Engineer: The target is an HPt domain-containing protein from Bacteroidota: MTLKSKLDFRYLETMAAGDPKTIKTLLEGLRSELRDDLPRARLLLQAKDWAGLERFCHHFKSTLSFSGHAALVAANESLWKIAKQQGKSSTDTDALLKKMEQYANLVTQEVNRLLKNS

The starting antibody Fv is: VH: EVQLQQSGPELEKPGASVKISCMASGYTVTDYEMNWVKQSNGKSLEWIGNIDFSLGAGRYNQKFKDKATLTVDKSSSTAYMQLKSLTSEDSAVYYCAREYYEDSGPSYFDYWGQGTSVTVSS VL: DIVMTQSPATLSVTPGDRVSLSCRASQSVAERLHWYQQKSHESPRLLIKYFSQSGIPSRFSGSGSGSDFTLSINSVEPEDVGVYYCQNHNLFLLTFGSGTKLEIK

Modelled complex:
Amino acid sequence: MTLKSKLDFRYLETMAAGDPKTIKTLLEGLRSELRDDLPRARLLLQAKDWAGLERFCHHFKSTLSFSGHAALVAANESLWKIAKQQGKSSTDTDALLKKMEQYANLVTQEVNRLLKNS
Amino acid sequence: EVQLQQSGPELEKPGASVKISCMASGYTVTDYEMNWVKQSNGKSLEWIGNIDFSLGAGRYNQKFKDKATLTVDKSSSTAYMQLKSLTSEDSAVYYCAREYYEDSGPSYFDYWGQGTSVTVSS
Amino acid sequence: DIVMTQSPATLSVTPGDRVSLSCRASQSVAERLHWYQQKSHESPRLLIKYFSQSGIPSRFSGSGSGSDFTLSINSVEPEDVGVYYCQNHNLFLLTFGSGTKLEIK
């Protein structure tokens, strides 16, 4: 099964071996992780818990590999690097996280559309 | 030396609750996540969930979301798991295990507690 | 969800035998698979991580990819008795295999 989307779900389709039931399960899992896990990053950033944020970004990378959103993947990598350097960066980390939250909302909207049309 | 010391065996009645402890020593607990694993006699291991000492919020296997509650106490370096509404199916050995990973590699459990036996009798 | 099936359930061998323990995932897990050993009355311990070997006897090796993985023991020693579990950390869930019990005799 090949998903028709502006996002690149080829990795998700490969991991599902093209099986429609597994694709649906992975899309539902992606949506749940974006909703439930991403708020942890906001809390960790507010607490300036850089070690915790690094662990979050490491965990979230696996989730984002299914997202089809290259800019979200890149933003998570940037946040991970900032966390590894104990927050020492010229990048506005709050703005980066806001962008990640916006990208995650777009991915969620696209997943919802795909799940309705299946 | 990293050590995870779990609380002792529990014998409980159906419908009761139990709280198991896992005291960590030999490392900075806020640098690692703690996992909980169920082992039923003659069955494979089942992942229950994990918890971050810094954040104090757990992630759960959906199967255990309504059964287990994970908490931590940073000051005592102790993680806890509470099991509620016990049934005979909850009789098992429960392990805590420290999560580790290298760079961008996948996570694994590098240190385990000795296990806590929970027996639920009628 | 990914189901990790290990075979055989029990493997009875003679010391010195070369053995292979199989772990099959219901879907591809992209080589994100670890092996644990549990000896009698002990907790599990990490044996092989992501096909990397560190601090374990050289007779143990891991191989495979996608959905089919193998733990090999070149020459079984009496102390290798125990249960071997594969583990996958993928697809938002951490899953263990059903286990293979290794016995001597």

Where do they meet?

Analyst: On a largely helical surface. All structures and binding effects here are computed predictions, not laboratory measurements. Numbering is sequential along each chain; binder residues carry VH or VL, and the rest are the target's. CDR-H2 lies by Arg40, Leu44 and Asp49, CDR-H3 by Arg55 and His58, and CDR-L3 by Leu26, Thr63 and Phe66. Each round is compared with the template, the best design so far.

Engineer: Judge VH Ser104 to Asp: does binding drop?

Analyst: No, predicted binding climbs. Serine only grazes His58 and Lys61, whereas aspartate forms a salt bridge with Lys61. That charge pairing probably explains the gain, and the substitution enters the template.

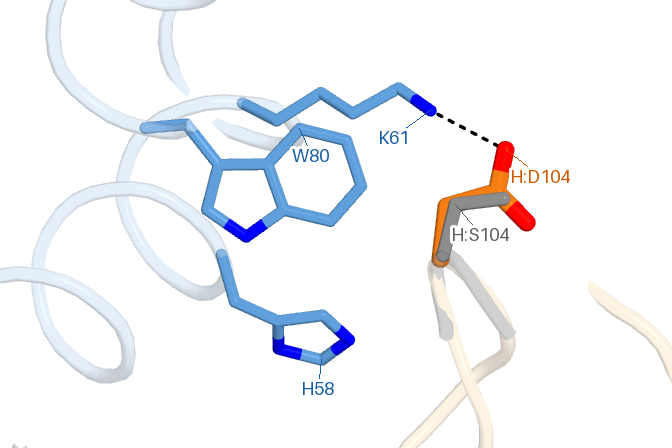
VH Ser104 to Asp, with the old side chain gray, the new one orange, and target residues His58, Lys61 and Trp80 blue. Here and below, any dashes link polar atoms that lie close in one sampled model; the description keeps to bonds found in a majority of the models.

Engineer: Might VH Asp52 to Tyr bind more poorly?

Analyst: Yes, poorer binding is expected. Tyrosine hydrogen-bonds to Asp49 and the Gly52 backbone, but gives up aspartate's salt bridge with Arg55. Hydrogen bonds from VH Thr30 to Arg55 and VH Tyr101 to Glu54 also go. In this template, leaving Arg55 without its acidic partner may outweigh the gains.

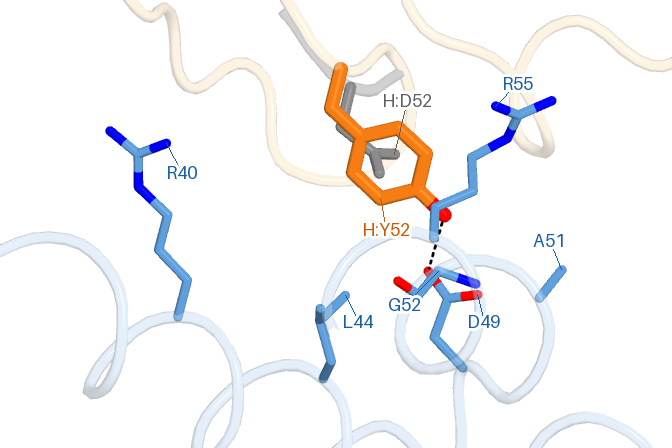
VH Asp52 to Tyr near Asp49, Gly52 and Arg55.

Engineer: Do VH Glu33 to Asp, VH Ala57 to Gln, VL Ser28 to Leu and VL Phe92 to Asn together impair binding?

Analyst: No, modelled binding is left intact, and the template stays. VH Asp33 gains a salt bridge with Arg55, and VL Leu28 rests against Met15. However, VH Gln57 loses the backbone hydrogen bond to Arg40, while VL Asn92 trades Thr63 packing for a hydrogen bond to His59. Gains and losses may cancel.

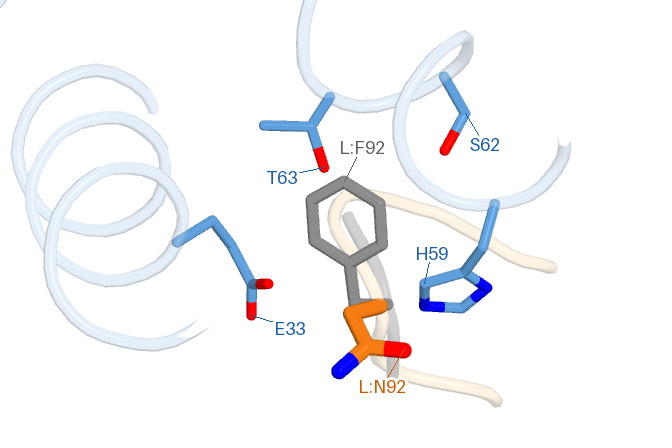
VL Phe92 to Asn near Glu33, His59 and Thr63.

Engineer: Does VH Leu55 to Phe leave binding unchanged?

Analyst: No, predicted binding goes down. Both side chains lie against Arg40, Leu43 and Leu44, but elsewhere VH Asp104 loses its Lys61 bridge and VL Gln27 its Thr22 contact. The bulkier ring may shift how the Fv sits.

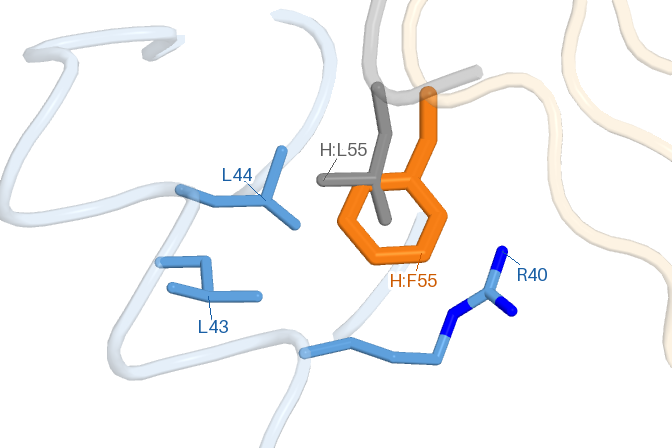
VH Leu55 to Phe beside Arg40, Leu43 and Leu44.

Engineer: Does VL Ala30 to Pro undermine what the template does well?

Analyst: No, it keeps pace in the predictions, without being adopted. Alanine only brushes Tyr11 and Met15, and proline makes no lasting contact, so little seems to be at stake.

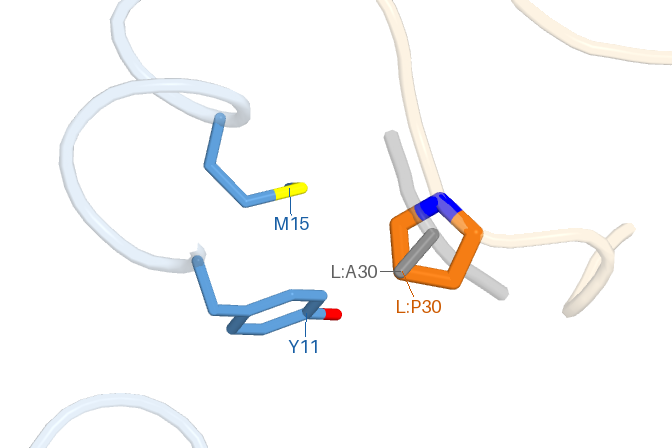
VL Ala30 to Pro, with Tyr11 and Met15.

Engineer: Can VL Asn90 to His out-bind the template?

Analyst: No, a tie is predicted, so asparagine stays. It skims Met15 and Phe66, while histidine skims Tyr11, Met15 and Ser62. Neither engages firmly, and the loss of VL Phe92 packing against Thr63 has no evident cost.

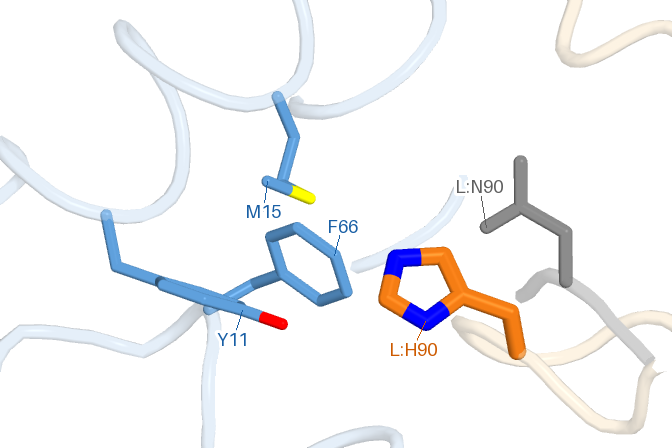
VL Asn90 to His near Tyr11, Met15 and Phe66.

Engineer: Consider VH Ser107 to Asn: does binding drop?

Analyst: Yes, computed binding drops. Asparagine turns a glancing contact with His58 into a hydrogen bond, but VH Tyr101 loses its bond to Glu54. The new bond may come at the expense of the loop's fit.

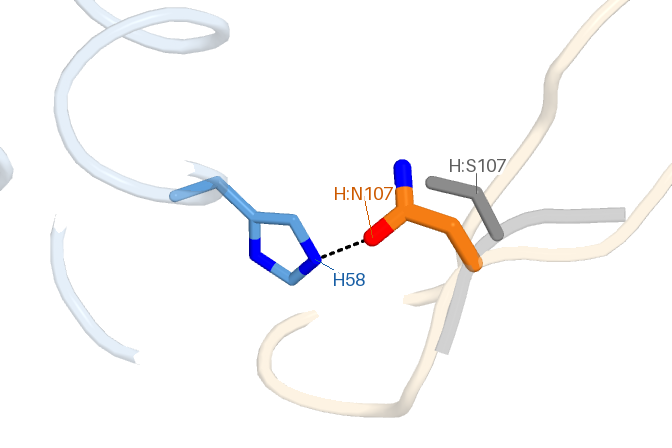
VH Ser107 to Asn beside His58.

Engineer: Might VH Gly105 to Trp weaken binding?

Analyst: Yes, far poorer binding is expected. The backbone hydrogen bond to His58 survives and VH Glu102 adds another, while VH Arg59 stops packing against His59. These contacts hardly explain so large a fall. The loop may need a backbone shape that glycine adopts more easily.

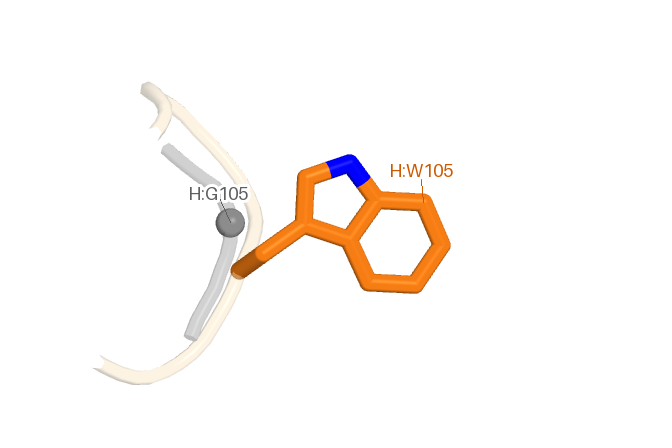
VH Gly105 to Trp, with no target residue close enough to draw.

Engineer: Does VH Ala57 to Leu impair binding?

Analyst: No, it improves predicted binding and joins the template. Leucine keeps the backbone hydrogen bond to Arg40 and adds packing against Arg40 and Leu44, plausibly burying more nonpolar surface. Nearby, VH Leu55 exchanges Arg40 for Ala47. The Arg55 salt bridge passes from VH Asp52 to VH Glu33, leaving VH Asp52 near the like-charged Asp49.

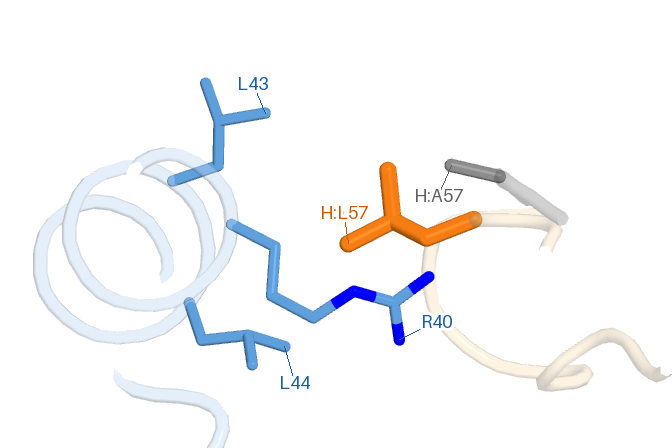
VH Ala57 to Leu beside Arg40, Leu43 and Leu44.

Engineer: Is binding unchanged by VH Ser54 to Arg?

Analyst: No, modelled binding goes down. Serine's hydrogen bond to Asp49 becomes a salt bridge, but arginine also brings positive charge close to Arg55. Repulsion there may outweigh the new pairing.

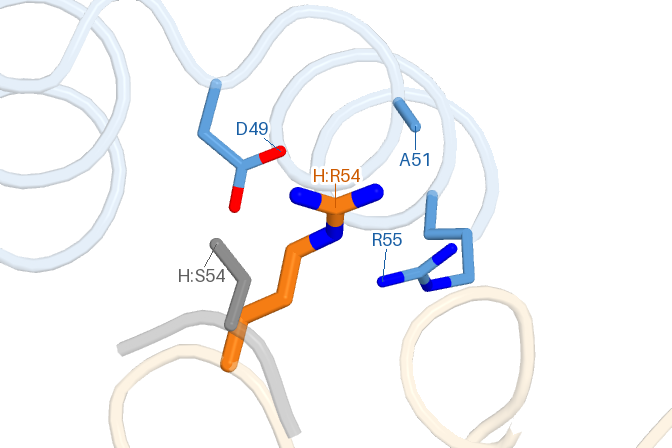
VH Ser54 to Arg near Asp49, Ala51 and Arg55.

Engineer: Does combining VH Asp52 to Tyr, VH Ser54 to Gly, VH Glu99 to Asp and VL Leu91 to Ser undermine the template?

Analyst: No, it is predicted to bind better, and all four carry forward. VH Tyr52 removes the like-charge pairing with Asp49, hydrogen-bonds to that residue and the Gly52 backbone, and leans on Leu44. VH Gly54 gives up its Asp49 bond. VH Asp99 takes over the Arg55 bridge from VH Glu33, whereas VH Glu99 has no stable contact. VL Ser91 replaces leucine's faint contacts with hydrogen bonds to His59 and Thr63.

Unlike in the earlier round, the tyrosine displaces no salt bridge, which may be why it now fits. Still, no single substitution can take the credit.

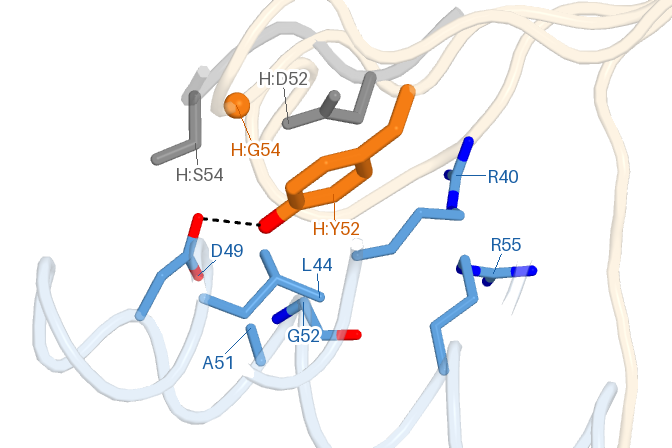
VH Asp52 to Tyr and VH Ser54 to Gly near Leu44, Asp49, Gly52 and Arg55.

Engineer: Can VL Ser91 to Asp out-bind this template?

Analyst: No, it is predicted to fall far short. Aspartate loses the hydrogen bonds to His59 and Thr63 and merely grazes Ser62, while VL Leu93 comes away from Leu26 and Phe66. A charge is probably costly to bury beside that hydrophobic patch.

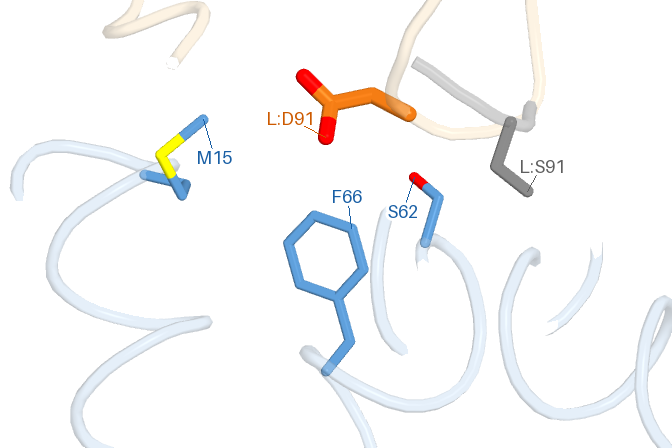
VL Ser91 to Asp, with the old binder laid onto the new pose, near Met15, Ser62 and Phe66.

Engineer: Judge VH Asp31 to Ile: does binding fall?

Analyst: No, computed binding holds steady, and aspartate stays. Both residues touch Ala51 and hydrogen-bond to Arg55 through the backbone, which probably makes the side chain less important.

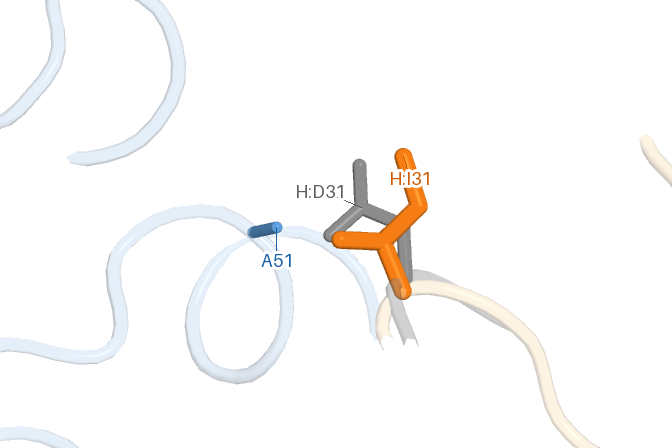
VH Asp31 to Ile beside Ala51.

Engineer: Might VH Gly58 to Ala bind more poorly?

Analyst: No, similar binding is expected, so the template stands. The backbone hydrogen bond to Arg40 persists, and the added methyl finds no new contact.

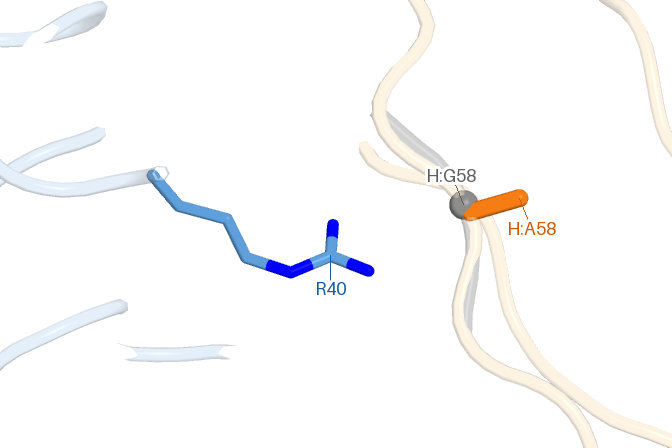
VH Gly58 to Ala beside Arg40.

Engineer: Do VH Tyr52 to Leu, VL Ala30 to Ile, VL Ser91 to Gln and VL Phe92 to Gln together impair binding?

Analyst: Yes, predicted binding is severely impaired. VH Leu52 still meets Leu44 and Gly52 but lacks tyrosine's hydrogen bonds, and VL Ile30 loosens the Met15 contact. VL Gln91 leaves His59 and Thr63 for Phe66 and the Leu26 backbone. VL Gln92 rests on His59, abandoning the ring's broad contact with Gly29, Leu30, Glu33, Thr63 and Phe66. New VH hydrogen bonds to His59 and Glu54 apparently cannot compensate, though the blame cannot be assigned to one substitution.

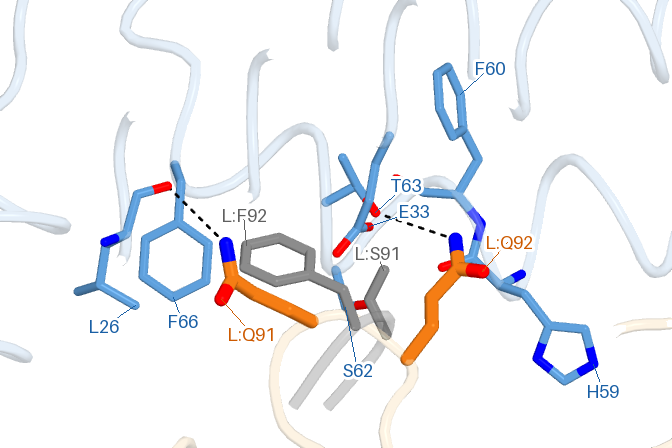
VL Phe92 to Gln and VL Ser91 to Gln near Leu26, His59, Thr63 and Phe66.

Engineer: Does VH Tyr101 to Val leave binding unchanged?

Analyst: No, predicted binding goes down sharply. Tyrosine lies against Arg55 and His58, whose flat side chains suit an aromatic partner. The valine variant yields no reliable model of the complex, so its contacts are unknown, but a short, branched side chain probably cannot replace that ring.

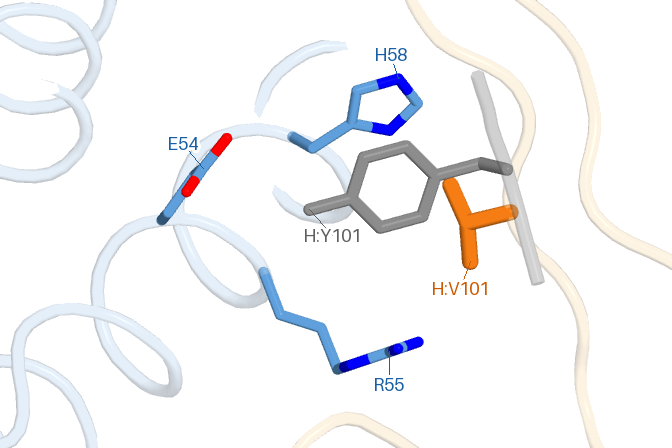
VH Tyr101 to Val, with Glu54, Arg55 and His58.

Engineer: Which design is best overall?

Analyst: The template from round eleven: VH: EVQLQQSGPELEKPGASVKISCMASGYTVTDYEMNWVKQSNGKSLEWIGNIYFGLGLGRYNQKFKDKATLTVDKSSSTAYMQLKSLTSEDSAVYYCARDYYEDDGPSYFDYWGQGTSVTVSS VL: DIVMTQSPATLSVTPGDRVSLSCRASQSVAERLHWYQQKSHESPRLLIKYFSQSGIPSRFSGSGSGSDFTLSINSVEPEDVGVYYCQNHNSFLLTFGSGTKLEIK

It carries VH Asp52 to Tyr, VH Ser54 to Gly, VH Ala57 to Leu, VH Glu99 to Asp, VH Ser104 to Asp and VL Leu91 to Ser, and is predicted to bind far better than the start.

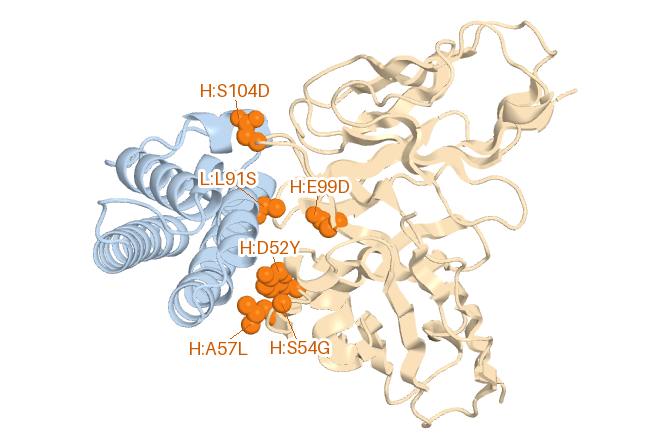
The whole final complex, with the target pale blue, the binder pale orange and side chains that differ from the start as orange spheres.

Engineer: What does this target want from a binder?

Analyst: The predictions favor an aromatic ring against Arg55 and His58, supplied by VH Tyr101, and an acidic partner for Arg55, here VH Asp99. With that partner present, VH Tyr52 suits Asp49 and Gly52. Aliphatic VH Leu55 and VH Leu57 cover the surface around Leu44. VH Asp104 helps when introduced, although its Lys61 bridge is not among the final contacts. Small, polar VL Ser91 suits His59 and Thr63, while hydrophobic VL Phe92 and VL Leu93 cover the patch of Leu26, Leu30 and Phe66.

The predictions argue against a negative charge in place of VL Ser91, a long positive side chain beside Arg55, and the larger replacements tried for VH Leu55, VH Gly105 and VH Ser107. They favor judging each new hydrogen bond or salt bridge by what it displaces and what charges lie nearby.